The target is a flavin reductase from Alphaproteobacteria, with this sequence: MSASAQLQPTAHHQEGERASLASADREAFIAAMSGAVTGVHVVATEGPAGQFGVTVSAVASVSADPPIVLACVNRRSPAADAIRRNGVFSINLLADHQTQVSDVFAGRAPDRAAFDFGCAEWREGPTGCKLLKDAVASFDCVVENVCDAGTHVVLFGRVVHALGAGHTPLAHHRRTYCTASPIAAQT

The starting design is an 88-residue minibinder: MTPEQRRQIAEYLEQALEIAQKPSTPENMERLQEVIDQALAYMKQYAGTDPEIKVVYDHVIHVAQNVTDVHQVDSVPKQLRDLIERVR

Predicted complex (target, then binder):
Amino acid sequence: MSASAQLQPTAHHQEGERASLASADREAFIAAMSGAVTGVHVVATEGPAGQFGVTVSAVASVSADPPIVLACVNRRSPAADAIRRNGVFSINLLADHQTQVSDVFAGRAPDRAAFDFGCAEWREGPTGCKLLKDAVASFDCVVENVCDAGTHVVLFGRVVHALGAGHTPLAHHRRTYCTASPIAAQT
Amino acid sequence: MTPEQRRQIAEYLEQALEIAQKPSTPENMERLQEVIDQALAYMKQYAGTDPEIKVVYDHVIHVAQNVTDVHQVDSVPKQLRDLIERVR
Repeated sequence: MSASAQLQPTAHHQEGERASLASADREAFIAAMSGAVTGVHVVATEGPAGQFGVTVSAVASVSADPPIVLACVNRRSPAADAIRRNGVFSINLLADHQTQVSDVFAGRAPDRAAFDFGCAEWREGPTGCKLLKDAVASFDCVVENVCDAGTHVVLFGRVVHALGAGHTPLAHHRRTYCTASPIAAQT
Repeated sequence: MTPEQRRQIAEYLEQALEIAQKPSTPENMERLQEVIDQALAYMKQYAGTDPEIKVVYDHVIHVAQNVTDVHQVDSVPKQLRDLIERVR
């Protein structure tokens, strides 16, 4: 065929057509995403560019060897530029009793300053970043890479210190705070 | 914060609240972000010298983030109402 050209006349069109597909409706996307269970986290940074913290939902483990995590931070947060310039950040997985910490770093505590670390107790990690006391887990990170993605940056962090505790996690599901418990079906 | 500053900030926040209560179409989201950016630009002129404006400014930065956050967007109307009440 050049023959094959007839069978593949759209090879370049298929690639271009997929790339040109319109994005999903925003409201539909948000509604669908609200059905996921996502953790509630505070990303914090410390250094010459300032001390900031921000509540985020998008955190994932990327690699165990070396230990790498990612977090997504809104580029409009002063934390985003500060993390890029400081080169360090912590990820703090909130426990179910720490909704007030989540609210402060998400701007839902109007009676407190917008970035009020005094809302909780912290300890200092090896990078100088604050690690939230009594969090489910904390990861102290050196920035490995930063990628732009729409309204957010994706921070890849090499974990230089990790802590865990026995607390139950704070999560979102259907835009409401929730926690996790084992499925009772096996009893 | 002067009476004129107070009135102007409240007007921006009220415009934002009206839009935030509408369906989140691309048009409404663009308008919402424009109003928020206008509010931020206005307050930035004074935030370095007026602590009351600085507080509101920093909280409006959270609003700007939350508008584009899947899990935080539902808090935006309440955040705006709280800020309007503070400013009035």

All structures and binding effects described here are computed, and none has been measured in a laboratory.

The binder docks mainly through helix 3, helix 4 and the loop between them. On helix 3, H62 lies against target A106, G107, A114 and F115, while Q65 and T68 hydrogen-bond to target N74. In the loop, V70 rests on target I30 and M33. Binder D37 and D74 form salt bridges with target R76 and R175, respectively. Each round mutates the baseline, the best design so far.

## Round 1

Problem: What does D69E, which lengthens an acid in this loop, do?

Solution: Predicted affinity increases, and the mutation is kept. D69 only grazes target H152, whereas E69 hydrogen-bonds to target N74 and H152. The extra methylene probably brings the carboxylate within reach.

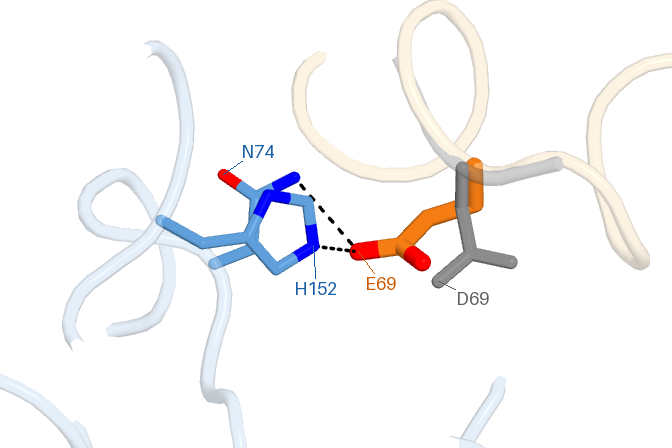
D69E near target N74 and H152, with the old side chain gray, the new one orange and target residues blue. Dashes in these pictures mark polar contacts in a single prediction; the description keeps to bonds found in a majority of the models.

## Round 2

Problem: How does Q65M+H71F, in helix 3 and the loop, fare?

Solution: It ranks better and becomes the baseline. M65 keeps glutamine's contacts with target N74, R76 and S77. F71 loses a hydrogen bond to target T38 but lies against target M33, T38, S57 and H172, and binder V70 reaches target F29. Added nonpolar contact may help, though neither mutation is tested alone.

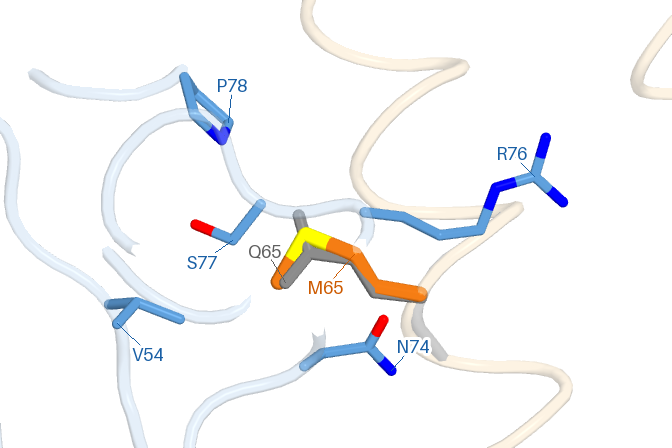
Q65M among target V54, N74, R76, S77 and P78.

## Round 3

Problem: What follows from V70A+F71I+D74E+D82S, spanning the loop and helix 4?

Solution: The modelled interaction gets weaker, so the baseline stays. A70 loses target I30 and I71 loses target T38, while E74 and S82 preserve their predecessors' contacts. The smaller loop side chains may fill the surface less well.

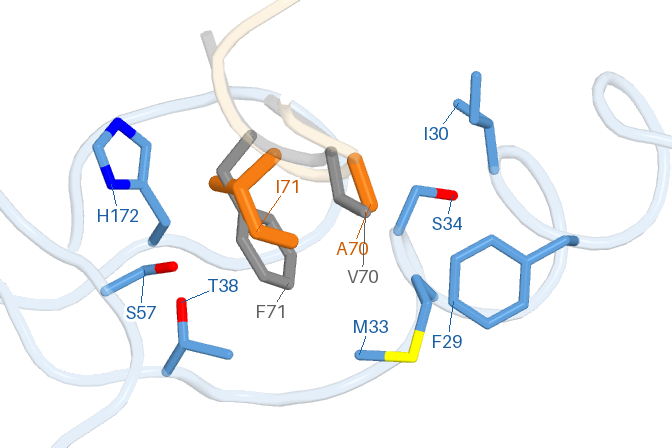
F71I and V70A near target F29, I30, M33, T38 and H172.

## Round 4

Problem: Does removing a hydroxyl from helix 2 with Y46F matter?

Solution: The change is predicted to be tolerated, with no clear gain, and is not kept. Neither ring makes lasting contact with the target.

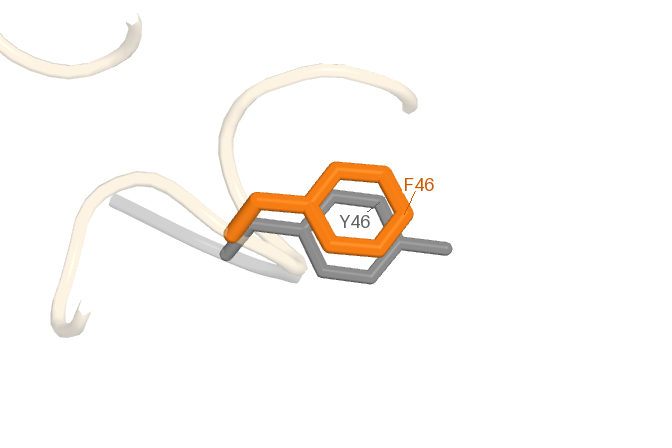
Y46F, with no target residue close enough to draw.

## Round 5

Problem: What about S24R+I61R+F71Y+Q79F, spread over two loops and helices 3 and 4?

Solution: It ranks far worse and is dropped. R24 trades hydrogen bonds to target R26 and E27 for a salt bridge with the latter. R61 meets target P78, Y71 loses target M33 and H172, and F79 replaces a hydrogen bond to the target G107 backbone with packing. Lost hydrogen bonds and extra positive charge near an arginine-rich surface could both contribute.

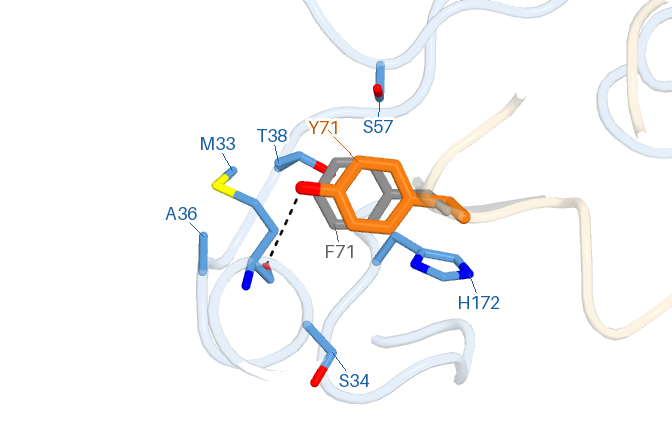
F71Y near target M33, T38, S57 and H172.

## Round 6

Problem: How does D82W, a bulky substitution on helix 4, compare?

Solution: Predicted affinity is about unchanged, and the baseline stands. Tryptophan leans on target P110 as aspartate does, suggesting that this contact needs no particular chemistry.

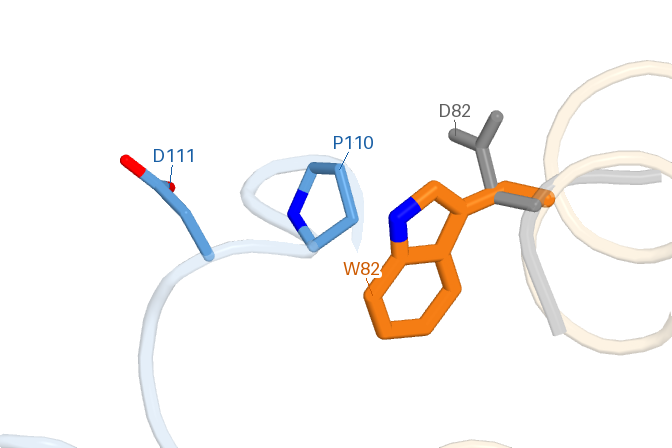
D82W beside target P110 and D111.

## Round 7

Problem: What happens when A64L+E69L puts leucines in helix 3 and the following loop?

Solution: The pair is predicted to be severely damaging and is discarded. L64 still touches target R76, but leucine at 69 cannot hydrogen-bond to target N74 and H152. Binder S24 and M65 also lose hydrogen bonds. Removing the carboxylate is a plausible cause, although bulk at 64 may contribute.

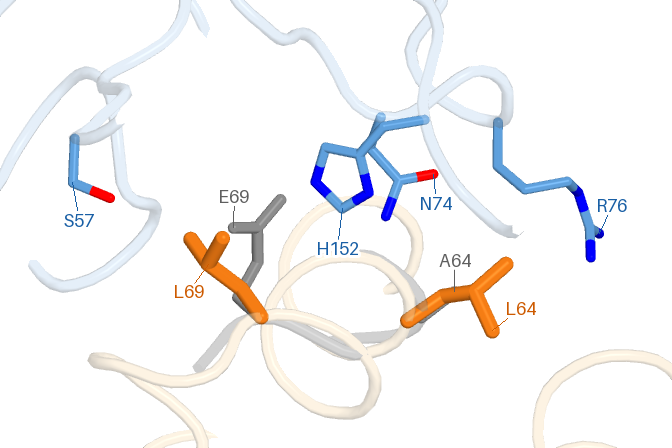
E69L and A64L near target S57, N74, R76 and H152.

## Round 8

Problem: Where does M29R+V73A, in helices 2 and 4, rank?

Solution: It ranks worse and is set aside. M29 lies along target R26, so arginine there brings like charges together, probably causing repulsion. A73 loses a faint contact with target I30, and binder S24 stops hydrogen-bonding to target E27.

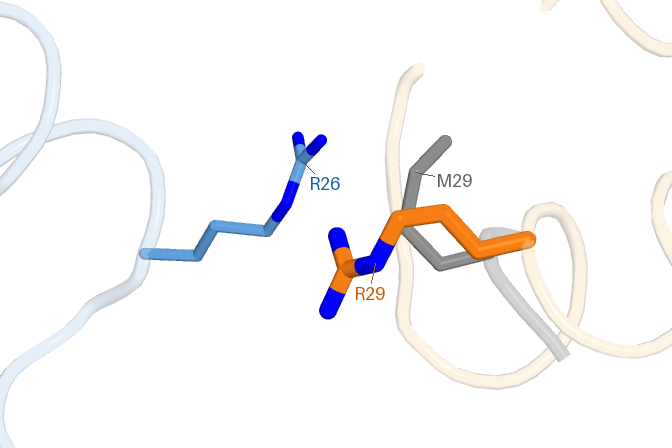
M29R beside target R26.

## Round 9

Problem: What do the adjacent loop mutations E69L+V70R do?

Solution: They are predicted to impair binding greatly and are rejected. The variant cannot be placed reliably, so its contacts are unknown. Presumably it forfeits E69's hydrogen bonds while bringing a charge to the nonpolar patch of target F29, I30 and M33.

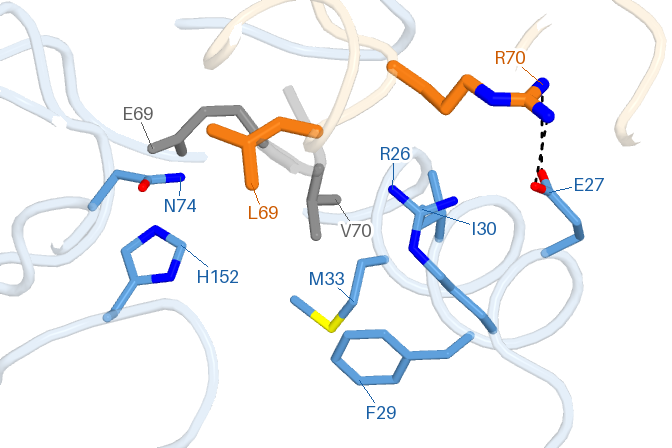
E69L and V70R with target F29, I30, M33, N74 and H152.

## Round 10

Problem: How does the design respond to F71E+S75A, in the loop and helix 4?

Solution: It ranks about level and is not adopted. Of the ring's partners, E71 retains only target H172, while A75 touches target R108 as serine does. The ring's broader packing appears dispensable.

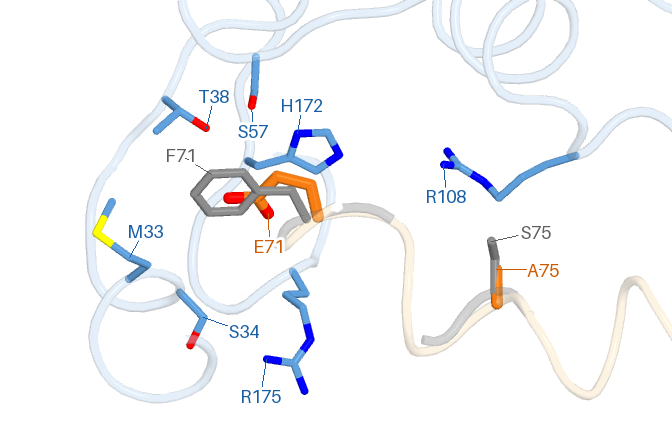
F71E and S75A near target M33, T38, R108 and H172.

## Round 11

Problem: What does F71E do alone?

Solution: The modelled interaction stays about as strong, and the baseline keeps F71. Glutamate touches target H172 and hydrogen-bonds to target T38, which may offset the packing lost on target M33 and S57.

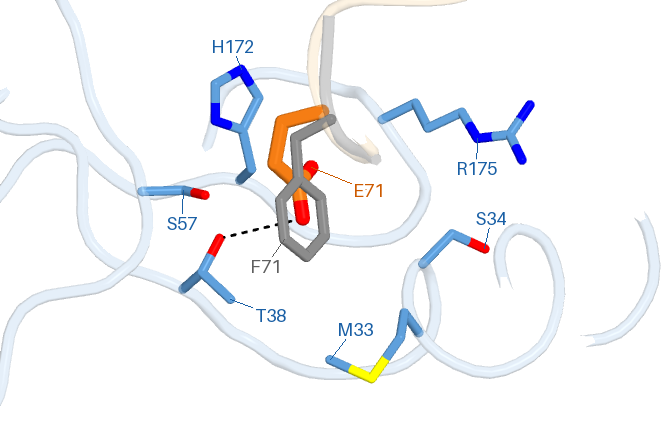
F71E near target M33, T38, S57 and H172.

## Round 12

Problem: Does P3E, early in helix 1, make a difference?

Solution: Predicted affinity holds steady, and the mutation is left out. Neither residue engages the target consistently.

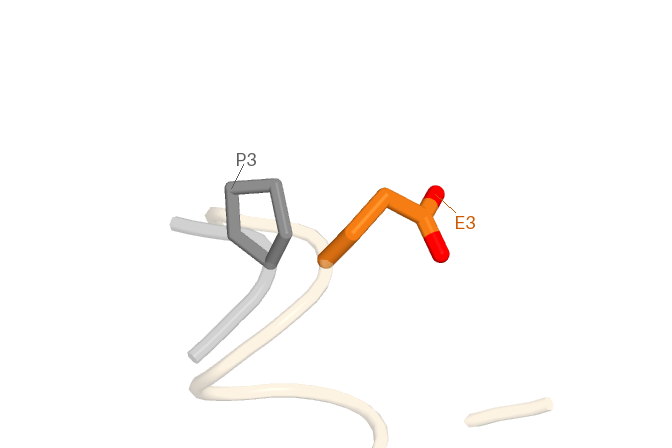
P3E, with no target residue near enough to show.

## Round 13

Problem: What comes of placing aspartates in the loop with E69D+F71D?

Solution: The pair is predicted to be tolerated, ranking alongside the baseline without replacing it. D69 loses the hydrogen bonds to target N74 and H152, while D71 sheds most of the ring's packing but hydrogen-bonds to target S57. That bond may compensate; in any case, E69 is not essential in this combination.

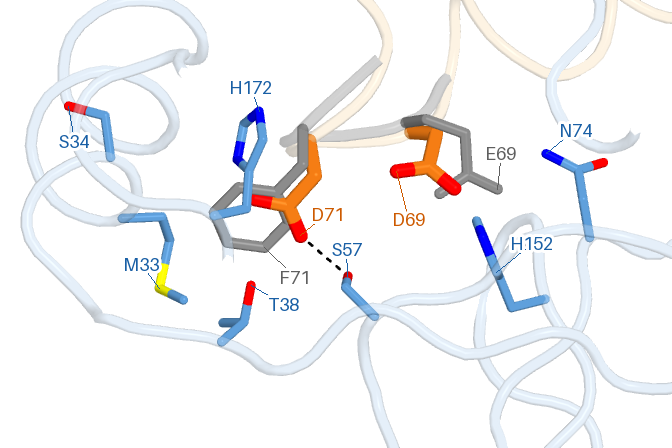
F71D and E69D near target T38, S57, N74 and H152.

## Round 14

Problem: How does D58L+I61W+A64Q+E69Y, along helix 3 and into the loop, turn out?

Solution: Predicted affinity decreases sharply, and the baseline remains. No dependable docked arrangement emerges to explain why. Larger side chains might crowd target R76, and tyrosine may fit poorly where E69 meets target N74 and H152.

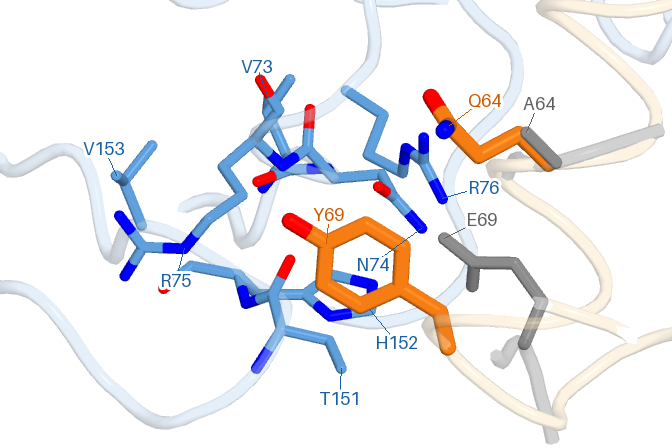
E69Y and A64Q, laid onto the earlier design's pose, near target N74, R76, T151 and H152.

## Round 15

Problem: What is the effect of L40W+R86K, in helices 2 and 4?

Solution: The modelled interaction gets weaker, so neither is kept. W40, like leucine, only brushes target R76, and K86 turns a faint contact with target P110 into a hydrogen bond to its backbone. Binder F71 loses target H172, but binder H59 and H62 gain contacts. These shifts do not readily explain the result.

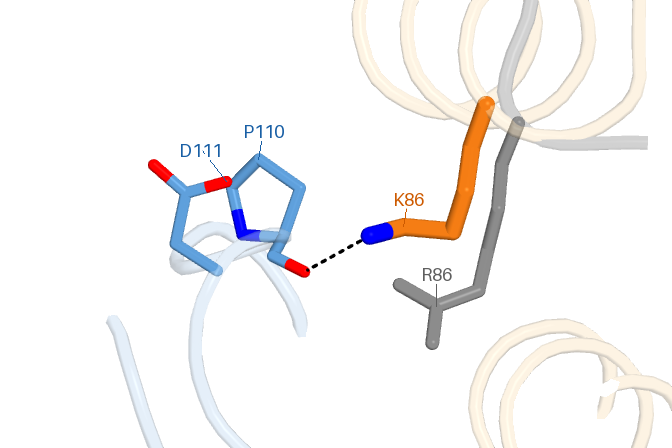
R86K beside target P110 and D111.

## Round 16

Problem: How does H62M+T68K+Q72T+D82F, running from helix 3 to helix 4, fare?

Solution: It ranks far worse and is discarded. M62 and F82 broaden their packing, but K68 loses the hydrogen bond to target N74, and T72 the one to target R108. Binder S24's bonds to target R26 and E27 also vanish. The extra packing seemingly cannot replace these polar links.

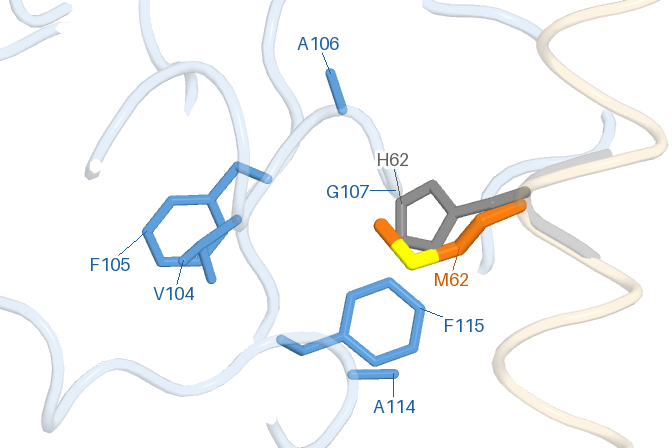
H62M among target F105, A106, G107, A114 and F115.

## Round 17

Problem: What results from E11A+V55F+F71E+D82N, in helices 1, 3 and 4 and the loop?

Solution: The set is predicted to be advantageous and is kept. F55 reaches target R112 and A113, where valine makes no lasting contact. E71 hydrogen-bonds to target T38, N82 stays on target P110, and A11 has no stable partner. Since F71E alone is neutral, F55's new packing is a plausible explanation, but it is not tested separately.

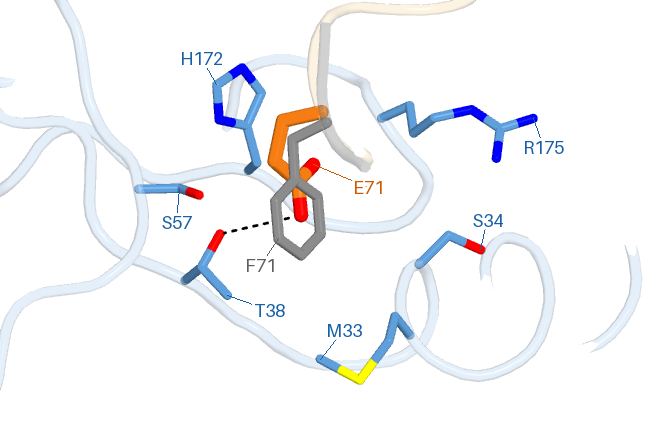
F71E near target M33, T38, S57, H172 and R175.

## What the predictions favor

The best design overall carries E11A+V55F+Q65M+D69E+H71E+D82N. It ranks far better than the start, and its interface is predicted with confidence.

Its sequence is: MTPEQRRQIAAYLEQALEIAQKPSTPENMERLQEVIDQALAYMKQYAGTDPEIKFVYDHVIHVAMNVTEVEQVDSVPKQLRNLIERVR

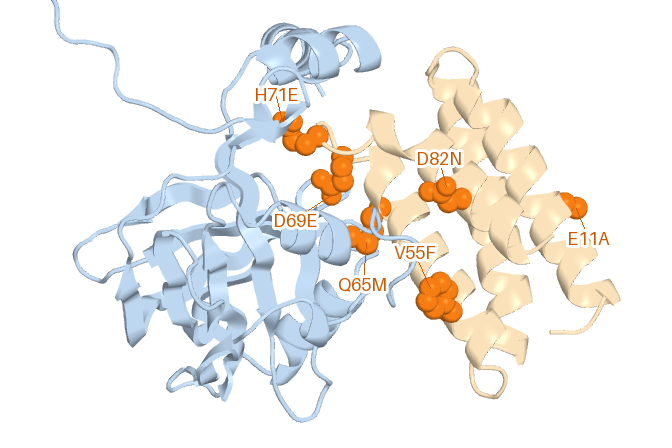
The final complex, with the target pale blue, the binder pale orange and side chains that differ from the start as orange spheres.

The predictions favor an interface centered on helix 3 and the following loop. The clearest evidence supports glutamate at binder position 69, reaching target N74 and H152, although aspartates at both 69 and 71 rank about as well. Combined mutations suggest keeping valine at 70 against target I30 and M33, and hydrogen-bonding side chains at 24, 68, 72 and 79. Methionine at 65 and phenylalanine at 55 each belong to a favorable set. Position 71 accepts phenylalanine or glutamate, and 82 accepts very different sizes.

The changes to avoid, each seen only alongside other mutations, are leucine or tyrosine at 69, alanine or arginine at 70, positive charge facing target R26, and added bulk that costs the surrounding hydrogen bonds.